Designing a minibinder against a polyketide cyclase / dehydrase and lipid transport protein

This site asks a binder to cover a greasy helical surface, rich in leucine and methionine and bordered by polar side chains, while staying folded itself. The target is a polyketide cyclase / dehydrase and lipid transport protein from Planctomycetota, possibly a single domain of it. Nothing here is measured in a lab: the structures and the effect of every swap are computed predictions.

Target sequence: MSKFSLSTHIAAPPEIVFPLLSDLEHAADNISGIDQIEVLTDGPMGAGTRFRETRTTFGKQTTEEMVVTAFDEPHGYTVECDSSGAHYVATYVLIPDIWGTTVKVDFDCQATTLLAKAMAPLTLLMMGPMKKCVEGDLEDVKQLAETQEWQEA

Starting binder, 90 residues: MEMAKANMKSLTPKQQRDAARKMIDNTIAAGLLERMTIRELEMLRDFFHFYVDLAAKGNDPNPAGAAELRKKSLNFIGMIEAEIAKKRSQ

The two are predicted to dock like this:
């Protein structure tokens, strides 16, 4: 069982932040860590949306299939993934204030096979690098959201 | 399993040794080998063969620690192979 949490403040309202954060169509353009997104389901992003996300990490390109299990615009969403015998849950919550939006991410990893349990010490060491990856994604979204001209209207 | 090999390769030699030691010790202490399927055992064996090869090519600043973990890892591979053989005889 491995878990991390992080948060960042974005100087933009959640109505600006949420679409940028959840934009599967433009994710590879918006987020430097994402090589490609392939949406597997029809229609706009919502609960039940399935997609494949490709990243390059440590010189190796990997693809993970994900499902959106909760979607409550502009308040938050949840994405889940099964990979190598482990189950991952990432929960995003957007909390507005007068200066913008706090984005909180909770990431949870549970071993679902005996092999994954045996591999857990390695998986635990990778939580730090994974957290940094998510931090970079949020920073990219922050940069985009804060350059929008929403305040001038 | 390819992701796990890439992850291991991304670590320093000390981090690799620490992860490998904990994997071996925890797996033995929890009695996981007896409960794993042949497929799972084969994948774990493959991973440890990869680690032994990776470590042999590395410039580990602690050669005594590297030698210790090589011996421990080869012994663990032997334990895995013994369990596979036992399950196939049943």
């Amino acid at each position: 069982m491995s878990k991390f949490s992080l948060s960042t403040h974005i100087a933009a309202p959640p109505e600006i932040v949420f679409p940028l954060l959840s934009d599967l169509e433009h994710a590879a353009d918006n987020i430097s860590g994402i090589d490609q997104i392939e949406v597997l389901t029809d229609g706009p992003m919502g609960a039940g949306t399935r997609f494949r996300e490709t990243r390059t990490t440590f010189g190796k390109q990997t693809t993970e299939e994900m499902v959106v299990t909760a979607f409550d615009e502009p308040h938050g969403y949840t994405v889940e993934c099964d990979s190598s015998g482990a189950h991952y849950v990432a929960t995003y919550v957007l909390i507005p204030d007068i200066w913008g939006t706090t984005v909180k991410v909770d990431f949870d990893c549970q071993a679902t096979t005996l092999l994954a349990k045996a591999m857990a010490p390695l998986t635990l060491l990778m939580m730090g690098p994974m957290k940094k990856c998510v931090e970079g994604d949020l920073e990219d979204v922050k940069q985009l959201a804060e350059t929008q001209e929403w305040q001038e209207a | 399993m390819e992701m796990a090999k890439a992850n291991m390769k991304s670590l320093t030699p000390k981090q690799q040794r620490d992860a490998a030691r904990k994997m071996i010790d925890n797996t033995i202490a929890a009695g996981l080998l007896e409960r794993m399927t042949i497929r799972e055992l084969e994948m774990l064996r493959d991973f440890f063969h990869f680690y032994v090869d990776l470590a042999a090519k590395g410039n580990d600043p602690n050669p005594a620690g590297a030698a210790e973990l090589r011996k421990k890892s080869l012994n663990f591979i032997g334990m895995i192979e013994a369990e596979i053989a036992k399950k196939r005889s049943q």

Swaps are always in the binder, and the residues they touch belong to the target.

The first design makes p.Met3His and p.Ala4Gly in helix 1, where Met3 rests on target Thr62 and Ala4 grazes Met119 and Leu122. It is predicted to fall far below the starting binder, which remains the running best. Neither new residue holds a steady contact, the pose shifts, and binder Glu40 loses its hydrogen bond to Leu114. Lost hydrophobic surface and a helix loosened by glycine could both contribute.

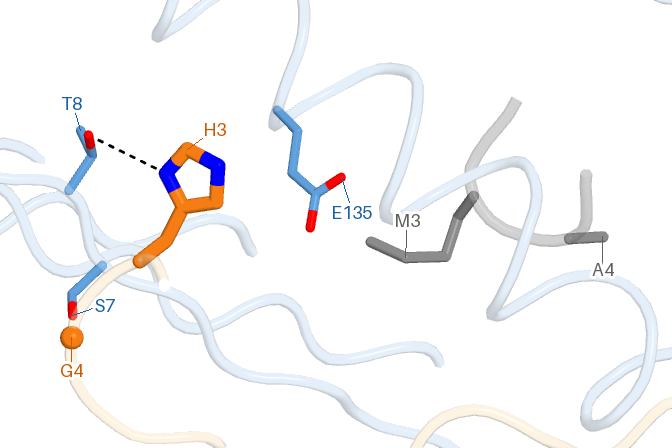
p.Met3His and p.Ala4Gly near target Ser7, Thr8 and Glu135, with the old binder laid onto the new pose, old side chains gray, new ones orange and target residues blue. These views use one predicted model apiece and draw its polar contacts as dashes; the discussion ignores those that don't recur across predictions.

In helix 2, p.Lys22Met and p.Met23Trp replace two residues that touch target Pro121, with Met23 also reaching Met119. The swaps leave a far weaker predicted binder. No reliable pose emerges, so crowding by tryptophan is only a guess.

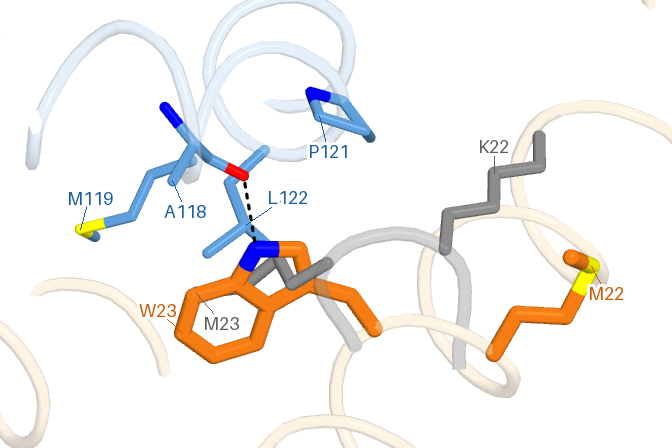
p.Lys22Met and p.Met23Trp with target Ala118, Met119, Pro121 and Leu122.

Next come p.Asn7Phe, where the helix 1 asparagine lies against target Leu122 and Met126, and p.Arg35Lys, where a loop arginine meets Leu114. The pair presumably makes binding superior, and this design becomes the running best. Phe7 adds Phe58 and Leu125 to the old contacts, while Lys35 only brushes Leu114. A ring probably suits this nonpolar patch better than an amide, although neither swap is tested alone.

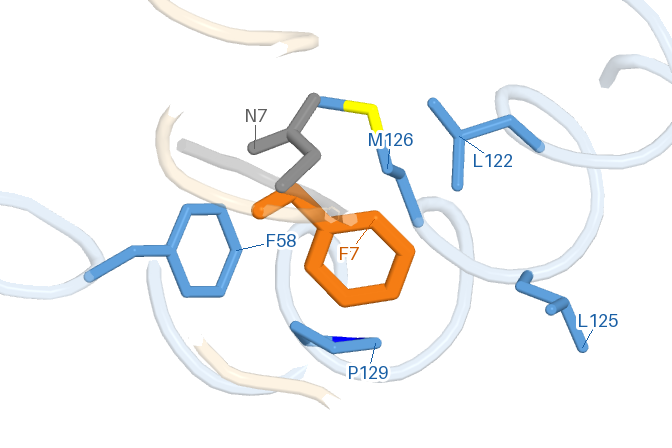
p.Asn7Phe with target Phe58, Leu122, Leu125, Met126 and Pro129.

With p.Met36Ser and p.Phe47Tyr, the binder changes a loop residue on target Leu114 and Leu115 and a helix 3 ring on Met119 and Leu122. It is predicted to match the running best and is not kept. Ser36 retains only Leu114, while Tyr47 keeps both partners, suggesting room for a hydroxyl.

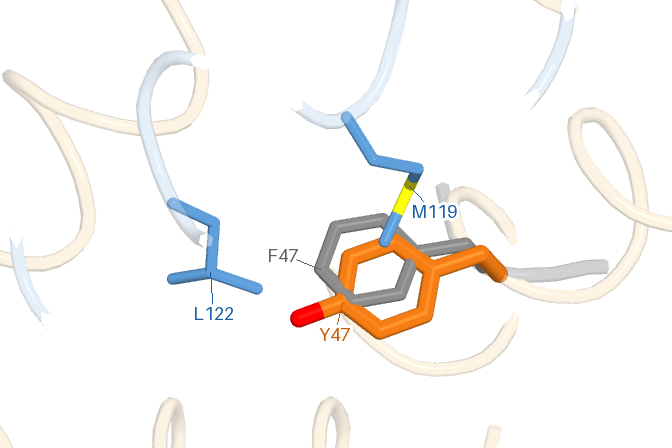
p.Phe47Tyr with target Met119 and Leu122.

Binder Met3 now touches target Phe58, Thr62 and Met126, and Lys22 leans on Pro121. Making p.Met3Arg and p.Lys22Glu leaves an equally good predicted binder, so nothing carries forward. Arg3 trades Thr62 for a salt bridge to Glu64, and Glu22 still meets Pro121. An exposed salt bridge may gain little over contact with water.

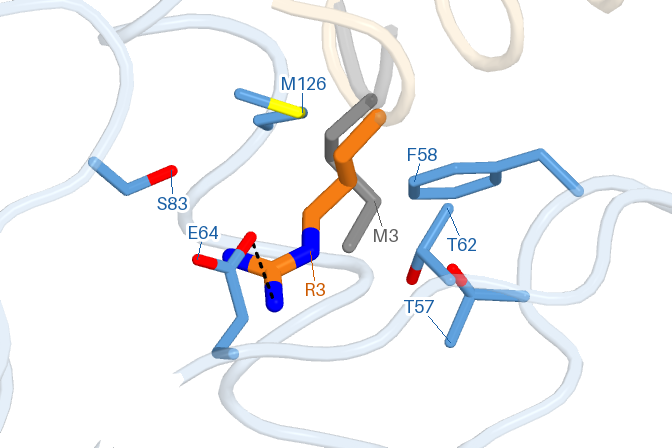
p.Met3Arg with target Phe58, Thr62, Glu64 and Met126.

The swaps p.Glu2Gln and p.Phe7Tyr alter a contact with target Lys60 and the ring among Phe58, Leu122, Leu125 and Met126. Binding is presumably on par with the running best, which stands. Gln2 moves to Thr62, and Tyr7 keeps the ring's partners while hydrogen bonding to the Leu125 backbone. Preserved aromatic packing may matter more than the added bond.

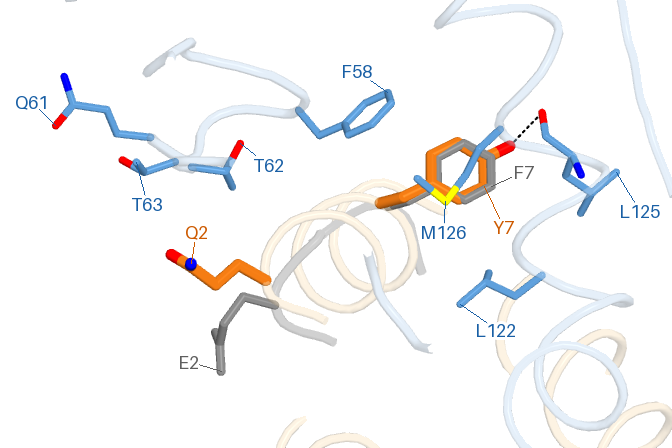
p.Glu2Gln and p.Phe7Tyr with target Phe58, Thr62, Leu122, Leu125 and Met126.

Another design carries p.Met23Ile, at the contact with target Met119 and Pro121, and p.Leu32Met, in a loop lying on Lys117 and Ala118. It is predicted to outperform the running best and takes its place. Ile23 keeps both partners, Met32 keeps only Ala118, and a few contacts elsewhere disappear. The contacts do not explain the gain.

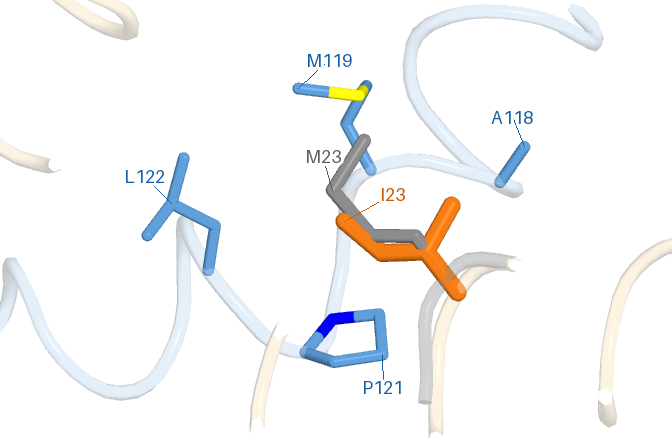
p.Met23Ile with target Ala118, Met119, Pro121 and Leu122.

In helix 1, Ala4 skims target Met119 and Leu122, and Met8 sits on Leu122. Introducing p.Ala4Tyr and p.Met8Leu leaves predicted binding about as good, and the running best is unchanged. Tyr4 covers Met119, Leu122 and Met126 and hydrogen bonds to Thr123, while Leu8 holds Leu122. Extra coverage here seems to add little.

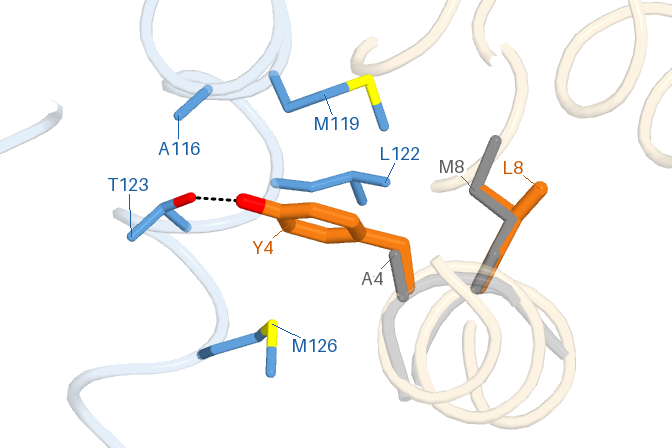
p.Ala4Tyr and p.Met8Leu with target Met119, Leu122, Thr123 and Met126.

The pair p.Phe7Val and p.Thr12Ser changes the ring on target Phe58, Leu122, Leu125 and Met126, along with a loop residue that has no stable partner. The result is presumably inferior to the running best. Val7 no longer reaches Leu125 and Ser12 stays uninvolved, so the smaller side chain at position 7 is the likelier cause.

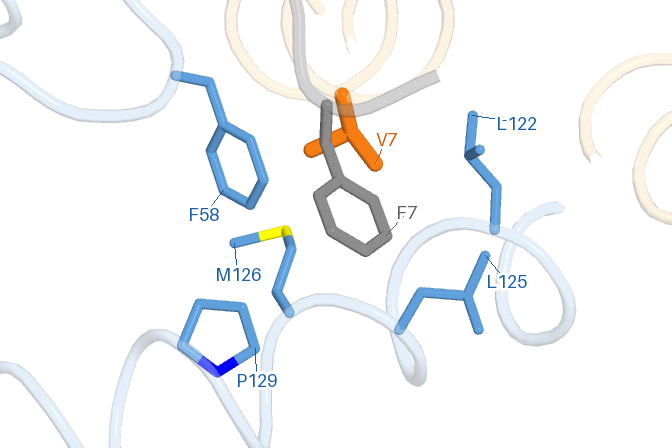
p.Phe7Val with target Phe58, Leu122, Leu125, Met126 and Pro129.

The design with p.Ala4Gln and p.Ile23Met revisits the light contact with target Met119 and Leu122 and the firmer one with Met119 and Pro121. It is predicted to match the running best and is set aside. Gln4 settles onto Met119 and Leu122, and the restored Met23 also reaches Ala118. Isoleucine may therefore not be the source of the earlier gain, unless Gln4 offsets its removal.

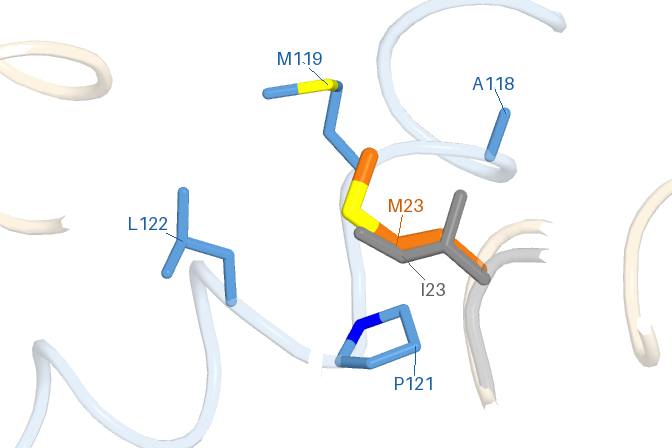
p.Ile23Met with target Ala118, Met119, Pro121 and Leu122.

Now p.Phe7Tyr, at the ring in the patch around target Leu125, joins p.Thr27Leu, where a helix 2 threonine just reaches Ala118. They leave a weaker predicted binder. Tyr7 makes the same contacts as before, but Leu27 presses on Ala118 while binder Met32 moves from there to Leu114. Since tyrosine was tolerated earlier, crowding by Leu27 is the stronger suspect.

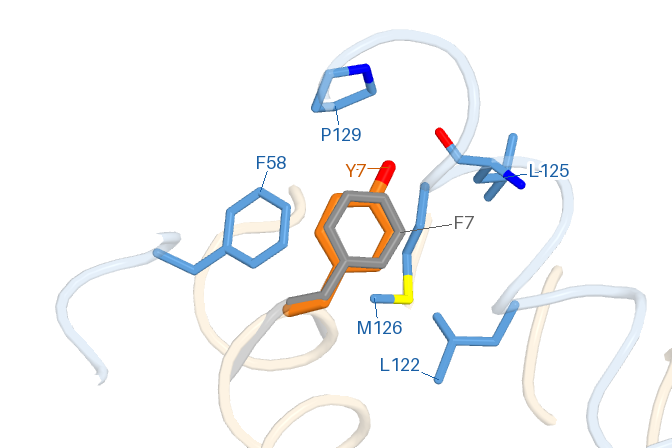
p.Phe7Tyr with target Phe58, Leu122, Leu125, Met126 and Pro129.

The swaps p.Ala4Leu and p.Phe7Gln replace neighbors that share target Leu122, the alanine only faintly. Binding is presumably poorer than in the running best. Leu4 packs against Met119 and Leu122, but Gln7 gives up Leu122 and Leu125. Added hydrophobic bulk a turn away apparently cannot replace the ring.

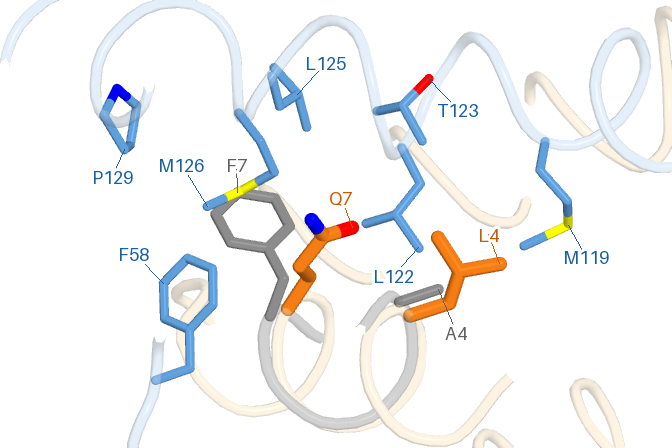
p.Ala4Leu and p.Phe7Gln with target Phe58, Met119, Leu122, Leu125 and Met126.

Binder Lys35 brushes target Leu114, and Met43 in helix 3 lies on Leu115. Carrying p.Lys35Phe and p.Met43Arg, the design is predicted to equal the running best and is not adopted. Phe35 remains peripheral, and Arg43 keeps Leu115, perhaps using the hydrocarbon part of its side chain as methionine does.

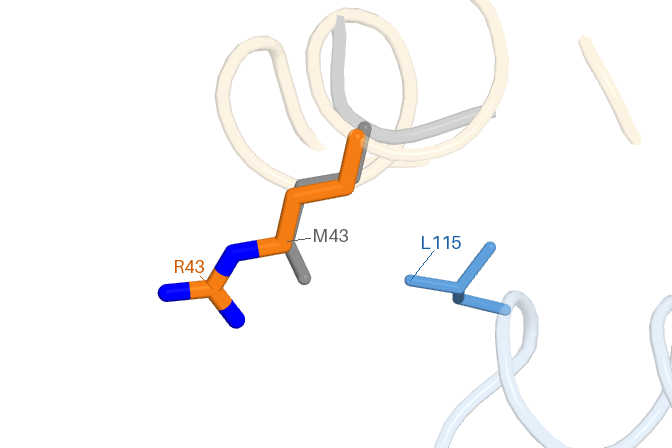
p.Met43Arg with target Leu115.

Next, p.Phe7Leu replaces the ring that spans target Phe58 to Leu125, and p.Leu11Gln replaces a loop residue grazing Leu122 and Leu125. The swaps leave a weaker predicted binder. Leu7 loses Leu125, although Gln11 touches it. Hydrophobicity alone may not suffice at position 7, but the polar Gln11 could share the blame.

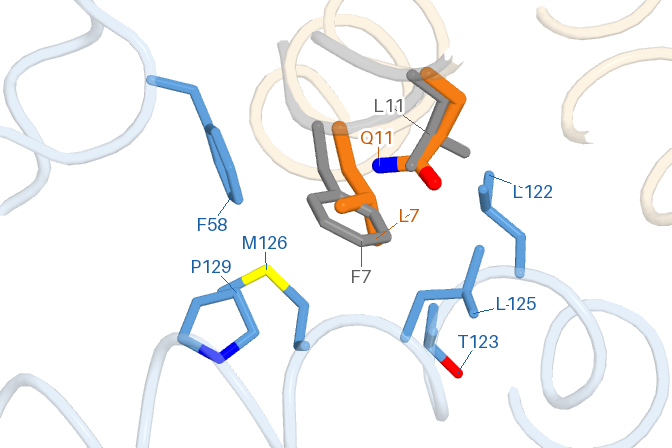
p.Phe7Leu and p.Leu11Gln with target Phe58, Leu122, Leu125 and Met126.

With p.Ala4Arg and p.Leu11Asp, two light contacts change, one to target Met119 and Leu122 and the other to Leu122 and Leu125. Binding is presumably far inferior to the running best. Arg4 finds no lasting partner, Asp11 lies against Leu125, and binder Met3 loses Phe58 and Thr62. Charges beside this greasy surface are probably costly to shield from water.

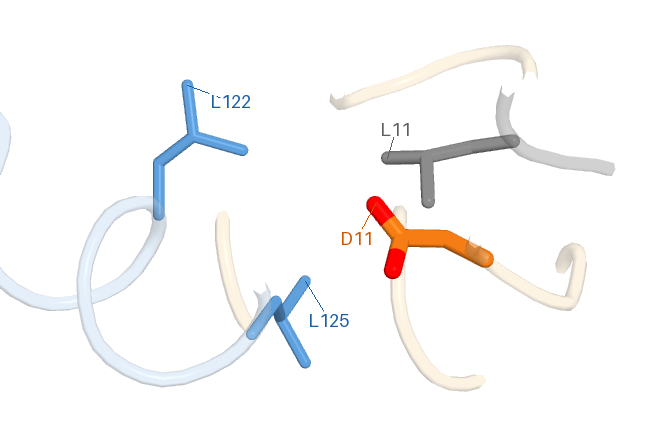
p.Leu11Asp with target Leu122 and Leu125.

The design carrying p.Ala6Arg and p.Phe7Arg changes an alanine skimming target Phe58 and Lys60 and the ring on Phe58, Leu122, Leu125 and Met126. It is predicted to underperform the running best by a wide margin. Arg6 contacts Phe58 and Lys60, Arg7 loses Leu125, and binder Glu2 leaves Lys60. Charge in the nonpolar patch and repulsion from Lys60 are both plausible costs.

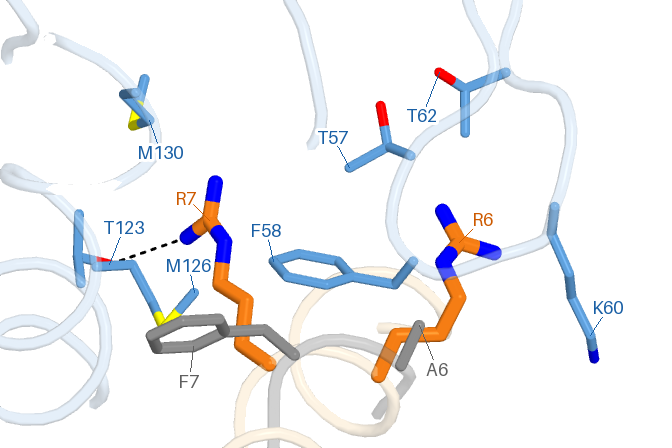
p.Ala6Arg and p.Phe7Arg with target Phe58, Lys60, Thr62 and Met126.

Binder Ala6 lies lightly on target Phe58 and Lys60, while Glu40 in helix 3 hydrogen bonds to the backbone of Leu114 and Leu115. Making p.Ala6Trp and p.Glu40Arg leaves a weaker predicted binder. Trp6 touches only Lys60, and Arg40 stays against Leu115 without either bond. Glutamate likely caps exposed amides at the start of the target helix, which arginine cannot do, though tryptophan may also contribute.

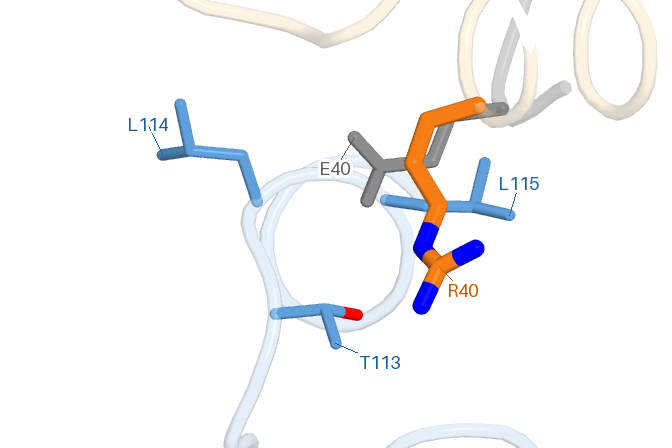
p.Glu40Arg with target Thr113, Leu114 and Leu115.

The pair p.Phe7Val and p.Lys22Trp alters the ring beside target Leu125 and the lysine on Pro121. Binding is presumably inferior to the running best. Trp22 adds Ala120, but Val7 again misses Leu125, and binder Met8 loses Leu122. With both valine designs falling short, the missing ring is the simplest explanation.

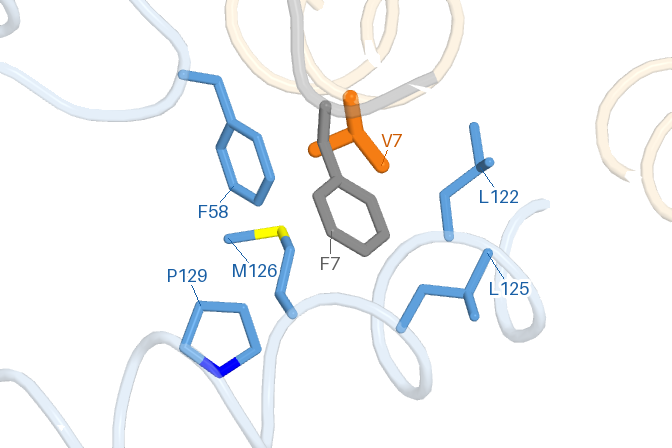
p.Phe7Val with target Phe58, Leu122, Leu125, Met126 and Pro129.

The best design overall carries p.Asn7Phe, p.Met23Ile, p.Leu32Met and p.Arg35Lys. It is predicted to bind better than the start, with a confidently modelled interface.

Final binder: MEMAKAFMKSLTPKQQRDAARKIIDNTIAAGMLEKMTIRELEMLRDFFHFYVDLAAKGNDPNPAGAAELRKKSLNFIGMIEAEIAKKRSQ

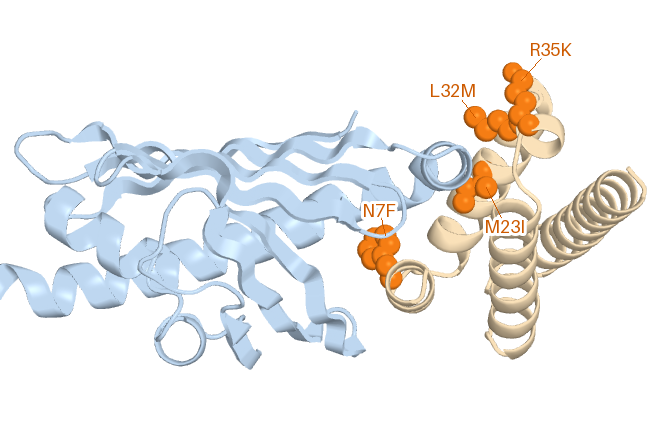
The whole final complex, with the target pale blue, the binder pale orange and side chains that differ from the start as orange spheres.

The predictions favor an aromatic ring at binder position 7, bridging target Phe58, Leu122, Leu125 and Met126. Phenylalanine serves and tyrosine can, whereas every nonaromatic replacement loses Leu125 and appears in a poorer design. They also favor Glu40 as a hydrogen bond acceptor for the Leu114 and Leu115 backbone. Nonpolar side chains carry most of the remaining interface: Met3 on Phe58 and Met126, Met8 and Phe47 on Leu122, isoleucine or methionine at 23 on Met119 and Pro121, Met32 on Ala118, and Leu44 on Leu115. Positions 22, 35, 36 and 43 look more forgiving. Because every swap comes paired, the cautions are inferences: avoid charge at 4, 7 and 11, glycine at 4, arginine or tryptophan at 6, and added bulk at 23 or 27.